The surface we are looking at belongs to a bacterial ATPase. It is made of short strands and loops, with a nonpolar middle, acidic side chains at its edges and the end of a helix to one side. A 68-residue minibinder covers it with its second helix. Every structure here is computed, and every effect on binding is a prediction rather than a measurement.

The target: MRKDRLIQERIHDPYYEEKKYPDGVVCPGCGAVYEDGRWMWPTEAEKIISPEAEEYLCPACRRIRDKYPAGVVTLSGGYLKAHKEEILNLVNNVIEEEQERSPLKRLINMEEADEKLVLNFTDDHLARRVGEAVGRAHKGDLEVKYLDEAKFVDVSWHRD

The starting binder: QTLLERLRELAQSNNDKEFRKYFRFSLLLLKGMLRRGGGSPEGRREIEEQIDQVDEIERAYEEKIAAQ

This is the structural model for those sequences.
């Protein structure tokens, strides 16, 4: 039963990479390079990247195109309103740090609605890392919920 | 040979297909390096300068083609 469920979910996950690519495939959306089974920035690739390289959108660029997050961070509360710039500086620093390490860890967008900030991410671990950083630096109430076999994370932070 | 050196060589050739392929490829990689972030301010400015040079080479190439 669990084996059958996992197979079905892989079939229905549009961002699951079923195919392994040869070294040197390039993402036309962001310039990331596939080498040794993973996507990396071009400065990190050990092999020469050919202009004849096959191109394929990486999972992060596919999510950005589709506006389909792997993790969402929702920030709310009166403290947020009073310290918005400070919190956003922290958030941006975390995003930049993680993105430097991997092209798959990026912000899709940030939306402000109903006095909340909603940040959509291409990576669940990045979303969790952002929420934990805010909770560590600014306290408040942090809640982390994984949905459906940990393929999506919903992170909520609140402080009044 | 750098991507910029190759692109300049192709700009002097009659092979428009190769020029446009290397032009697109050069921008894709340079913008990827810039998108990564990190590094020194000098390193970032160097990448930005190379992007500007790629765009300049393309503009000069288009002027040459238009004059023919």
């Amino acid at each position: 039963m669990r084996k059958d469920r996992l197979i079905q979910e892989r079939i229905h996950d549009p961002y699951y990479e079923e195919k392994k690519y040869p070294d040197g495939v390039v993402c036309p959306g962001c310039g990331a390079v596939y080498e040794d089974g993973r996507w990396m920035w071009p400065t990190e690739a050990e092999k020469i990247i050919s202009p004849e390289a096959e191109e394929y959108l990486c999972p992060a660029c596919r999510r950005i195109r589709d506006k389909y997050p792997a993790g969402v961070v929702t920030l709310s509360g009166g403290y947020l309103k009073a310290h918005k710039e400070e919190i956003l500086n922290l958030v941006n620093n975390v995003i930049e740090e993680e993105q430097e390490r991997s092209p798959l860890k990026r912000l899709i967008n940030m939306e402000e609605a109903d006095e909340k900030l909603v940040l959509n991410f291409t990576d669940d671990h990045l979303a969790r890392r952002v929420g934990e950083a805010v909770g560590r630096a600014h306290k408040g109430d942090l809640e982390v919920k994984y949905l459906d076999e940990a393929k999506f994370v919903d992170v909520s932070w609140h402080r009044d | 040979q750098t991507l910029l050196e190759r692109l300049r060589e192709l700009a002097q050739s009659n092979n428009d297909k190769e020029f446009r392929k290397y032009f697109r490829f050069s921008l894709l990689l340079l913008k990827g390096m810039l998108r990564r972030g990190g590094g020194s301010p000098e390193g970032r400015r160097e990448i930005e300068e190379q992007i500007d040079q790629v765009d300049e080479i393309e503009r000069a190439y288009e002027e040459k083609i238009a004059a023919q």

At one end of the interface, binder K21 and R24 pair with target E52 and E55. In the middle, binder F25, L28 and L29 lie against nonpolar residues, including target V26, P42 and I49. At the other end, binder R35 and R36 meet target W41. Each candidate makes a substitution in the best design so far, the incumbent, and is compared with it.

We begin with G32E, which ranks far worse than the starting design. Binder G32 just grazes target C30, G31, W41 and P42, and with glutamate there the binder cannot be placed reliably. Glycine has no side chain, so it probably lets the helix approach closely where a charged group has no room.

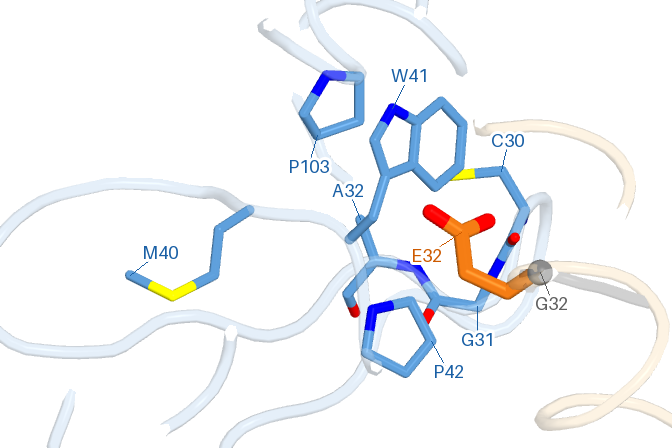
G32E laid onto the earlier design's pose near target C30, G31, W41 and P42, with the old side chain gray, the new one orange and target residues blue. Only one of the repeated predictions is pictured each time, with dashes for its possible hydrogen bonds; the text goes by what most predictions agree on, which may be fewer bonds.

F25L is predicted to bind much more weakly. The binder's phenylalanine lies across target I49, S50 and P51, whereas leucine rests only on V26. Binder K21 also trades its salt bridge to target E52 for backbone hydrogen bonds. Both side chains at position 25 are hydrophobic, but the broad ring seems better able to cover this loop.

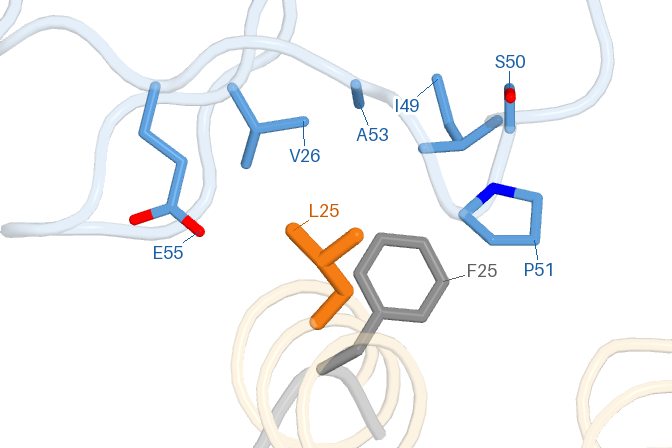
F25L with target V26, I49, S50 and P51.

The candidate K21Q scores far below the incumbent. Binder K21 leans on target E52 and forms a salt bridge with it, and the glutamine version has no dependable bound structure. Glutamine is polar but neutral, so the missing charge beside an acidic loop is a plausible cause.

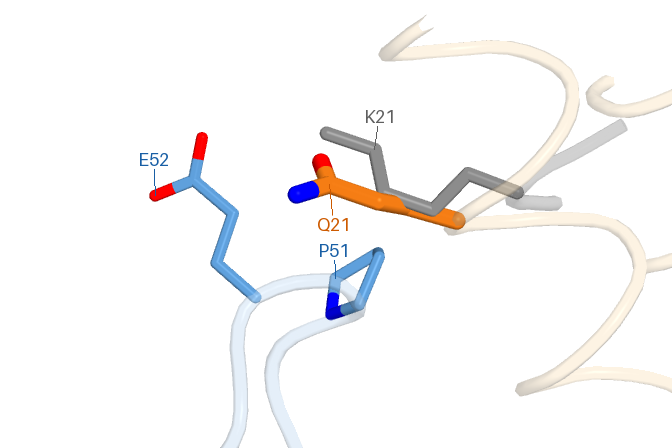
K21Q beside target P51 and E52.

With R35M we get a better predicted binder. The arginine hydrogen-bonds to the backbone of target C30, but it also puts a positive charge near target R106. Methionine gives up that bond, still touches C30 and W41, keeps the backbone hydrogen bond to target Q99, and now rests against R106. Binder K31 gains a hydrogen bond to the backbone of target G29. The likely benefit is similar packing without the repulsion, and R35M is carried forward.

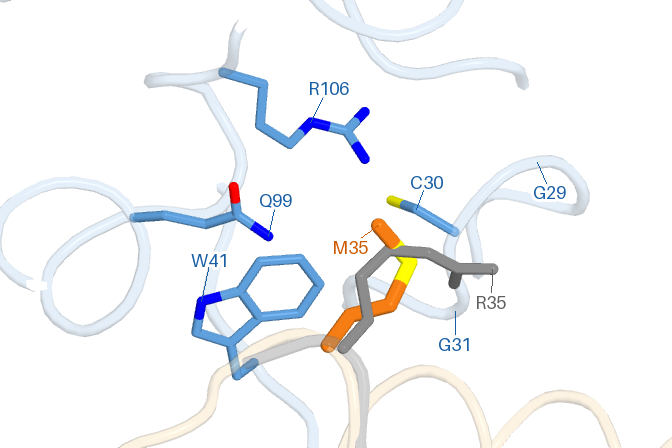
R35M among target C30, W41, Q99 and R106.

At the same position, M35F ranks far worse. Phenylalanine touches target C30, W41 and R106 just as methionine does, and the bond to Q99 survives. The contacts do not explain the drop, though a rigid ring may fit less comfortably than a flexible chain.

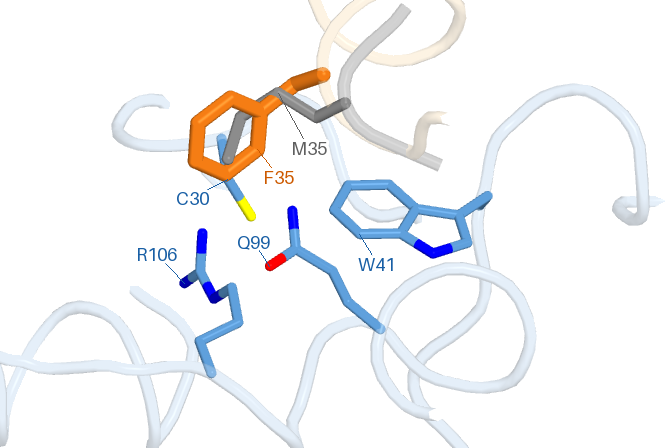
M35F with target C30, W41, Q99 and R106.

K21W is expected to reduce affinity sharply. Tryptophan lies against target P51 and E52, as lysine does, but cannot form the salt bridge. Nearby, binder F25 loses touch with target P51, and binder L29 with target I49. A large ring apparently makes a poor replacement for a flexible, charged chain here.

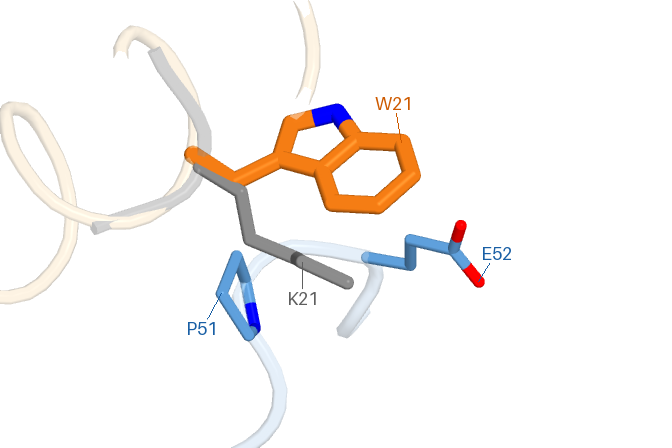
K21W beside target P51 and E52, with the old binder laid onto the new pose.

Next is G32L, a much poorer predicted binder. Where the binder's glycine sits lightly against target C30, G31, W41 and P42, leucine leaves the docking uncertain. Since a nonpolar side chain fares badly just as a charged one does, the problem is probably space.

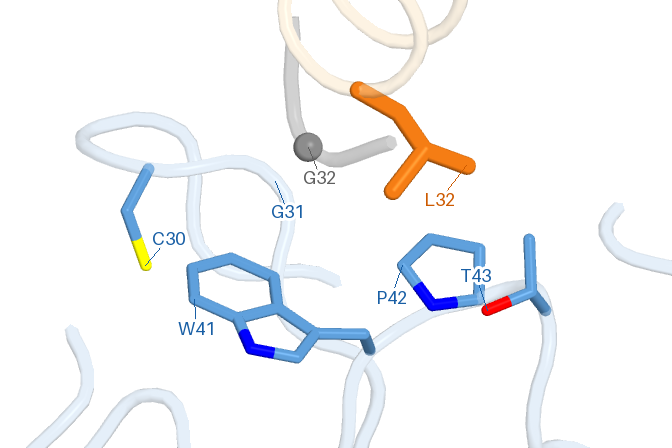
G32L near target C30, G31, W41 and P42.

L29I scores above the incumbent. In the current model the leucine touches only target I49, while isoleucine reaches P42 as well. Binder F25 picks up target V26, although binder K21 no longer leans on target E52. Isoleucine is the same size but branches closer to the backbone, which may suit this nonpolar patch. The incumbent is now R35M+L29I.

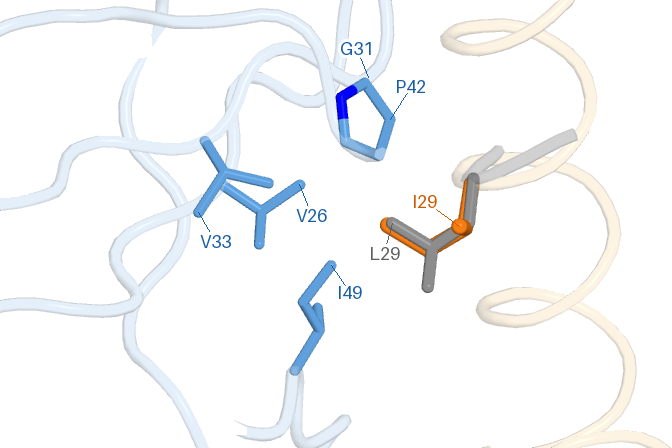
L29I with target V26, P42 and I49.

The substitution R36L is predicted to weaken binding greatly. Binder R36 lies against target W41 and E100 and forms salt bridges with E44 and E100. Leucine keeps W41 and touches T43, but engages neither glutamate. Its neighbor, binder M35, also loses its hold on target Q99 and R106. Hydrophobic contact alone seems insufficient at this acidic edge.

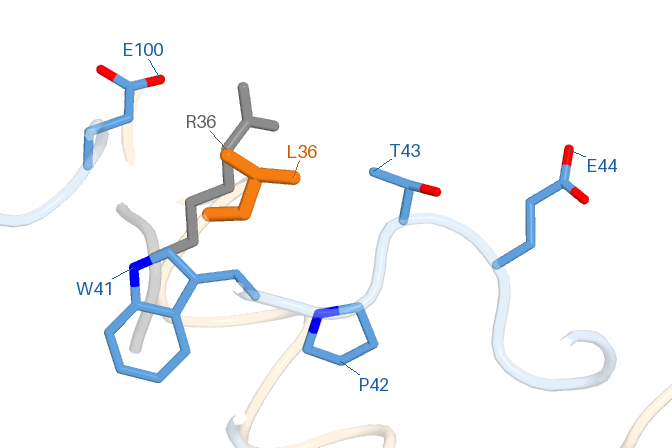
R36L with target W41, T43, E44 and E100.

M35I ranks worse. Isoleucine touches target C30 and W41 and keeps the backbone bond to Q99, but lacks methionine's contact with R106. Farther along, binder K21 exchanges its salt bridge for backbone hydrogen bonds. The shorter, branched side chain may simply have too little reach, and methionine stays.

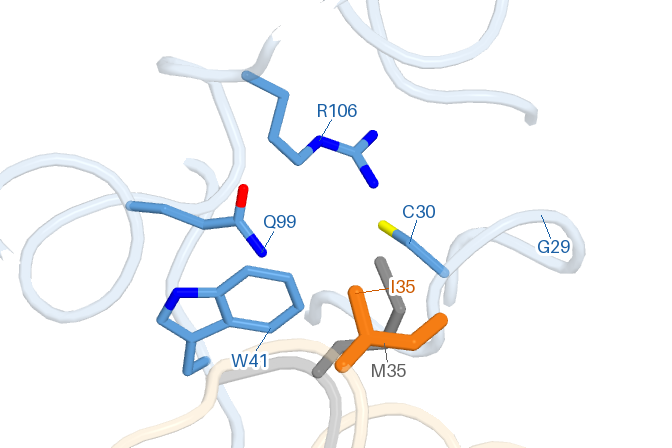
M35I with target C30, W41, Q99 and R106.

L28Y is predicted to bind more tightly. The binder's leucine touches target V26, P28 and G31. Tyrosine keeps V26 and P28, and extends to target E55, packing against it and forming a hydrogen bond. A ring with a hydroxyl tip seems well suited to this boundary between nonpolar and acidic surface. Meanwhile binder K21 leaves target E52 and hydrogen-bonds to the backbone of P51 and A53, so that salt bridge is evidently not essential. The incumbent becomes R35M+L29I+L28Y.

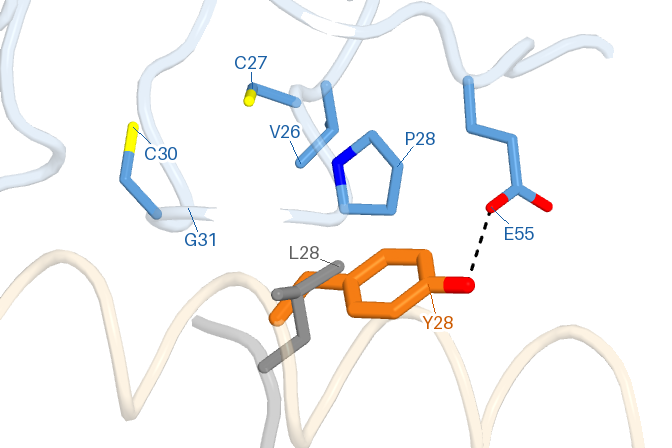
L28Y with target V26, P28, G31 and E55.

R36N falls far below this incumbent. The binder's arginine lies on target W41 and pairs with E100, whereas the asparagine version yields no trustworthy placement. Short and neutral, asparagine presumably supplies neither the reach nor the charge.

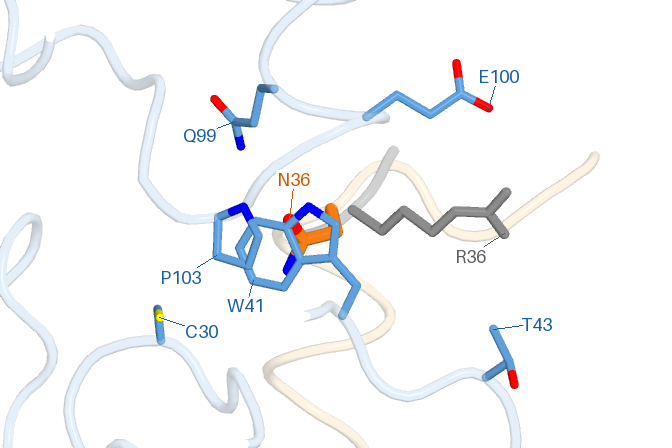
R36N laid onto the earlier design's pose near target W41 and E100.

For S26T, the prediction is much weaker binding. Binder S26 only brushes target I49, and threonine makes no consistent contact. Binder K21 loses its hydrogen bonds to the backbone of target P51 and A53, while binder K21, Y22 and F25 settle against P51. The extra methyl group may shift how the helix sits, though local contacts hardly account for so large an effect.

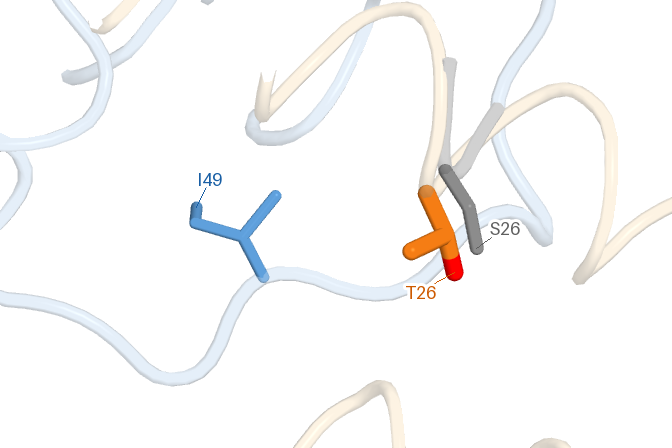
S26T near target I49.

K21Y is a far poorer predicted binder. The lysine it replaces rests on target A53 and bonds to the backbone of P51 and A53, and with tyrosine no convincing complex emerges. Taken with glutamine and tryptophan, this suggests that the loop prefers a slender, positive side chain, able to serve either a carboxylate or backbone carbonyls.

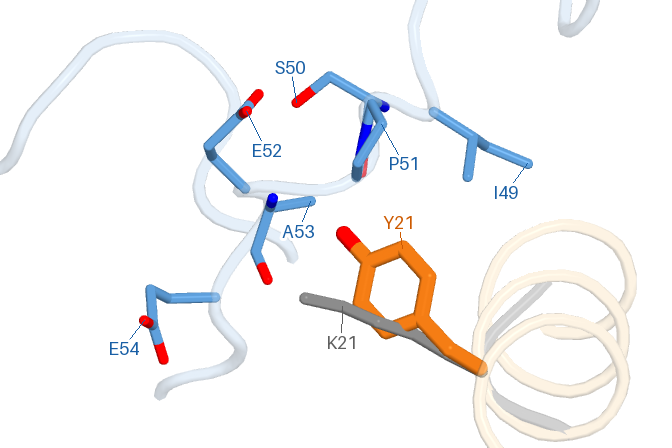
K21Y laid onto the earlier design's pose beside target P51, E52 and A53.

R24K, too, ranks much worse. Lysine preserves the binder's salt bridge to target E55, so the immediate contact offers no explanation. Elsewhere, binder K21 loses its bonds to target P51 and A53. Arginine's broad, flat charged group may hold a geometry that lysine's single amine cannot.

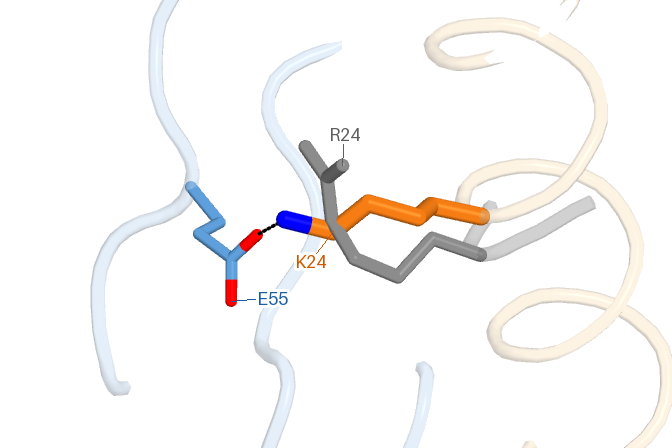
R24K with target E55.

R36K is expected to lower affinity substantially. Lysine still touches target W41 and E100, but its salt bridge goes to E44, and it hydrogen-bonds to the backbone of E100. Binder K21 again loses its backbone partners. Along with leucine and asparagine, this suggests that the site favors arginine's particular length and shape as well as its charge.

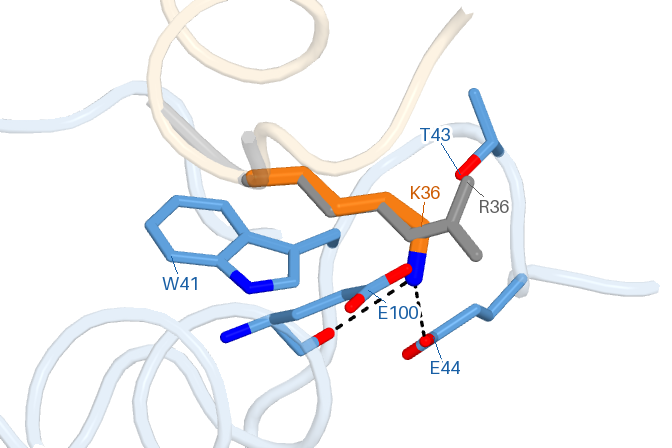
R36K with target W41, E44 and E100.

The best design overall is therefore R35M+L29I+L28Y. It ranks far better than the start, and its interface is predicted with confidence.

Its sequence: QTLLERLRELAQSNNDKEFRKYFRFSLYILKGMLMRGGGSPEGRREIEEQIDQVDEIERAYEEKIAAQ

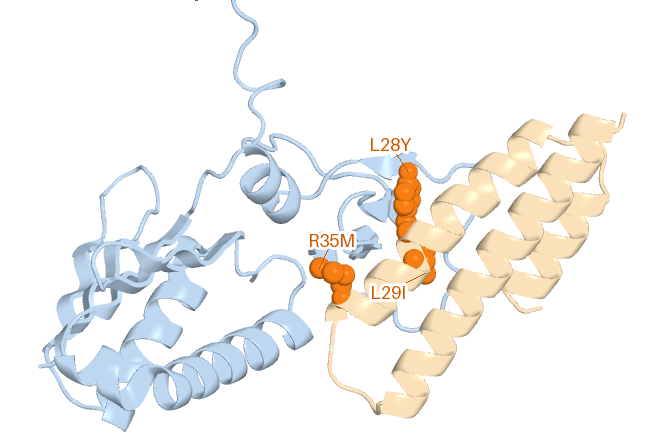
The whole final complex, with the target pale blue, the binder pale orange and the side chains that differ from the start shown as orange spheres.

So what does this target want? The predictions favor a helix whose nonpolar middle matches the shape of the surface. Binder F25 spreads its ring across target V26, I49 and A53 to E55, and binder I29 fits among target V26, P42, A45 and I48. Binder Y28 covers target V26 and P28 while hydrogen-bonding to E55. Position 32 is best left as glycine, which in the final model makes a backbone-to-backbone hydrogen bond with target C30. At position 35, a long, flexible, neutral methionine is preferred beside target W41 and R106.

At the edges, the predictions favor specific positive side chains on the binder: K21 for the backbone of target P51 and A53, R24 for target E55, and R36 for target W41 and E100. They argue against bulk at binder position 32, leucine at 25, neutral replacements at 21 or 36, and a positive charge, ring or branch at 35. Even conservative exchanges deserve caution, since lysine at 24 or 36 and threonine at 26 are all predicted to bind far more weakly.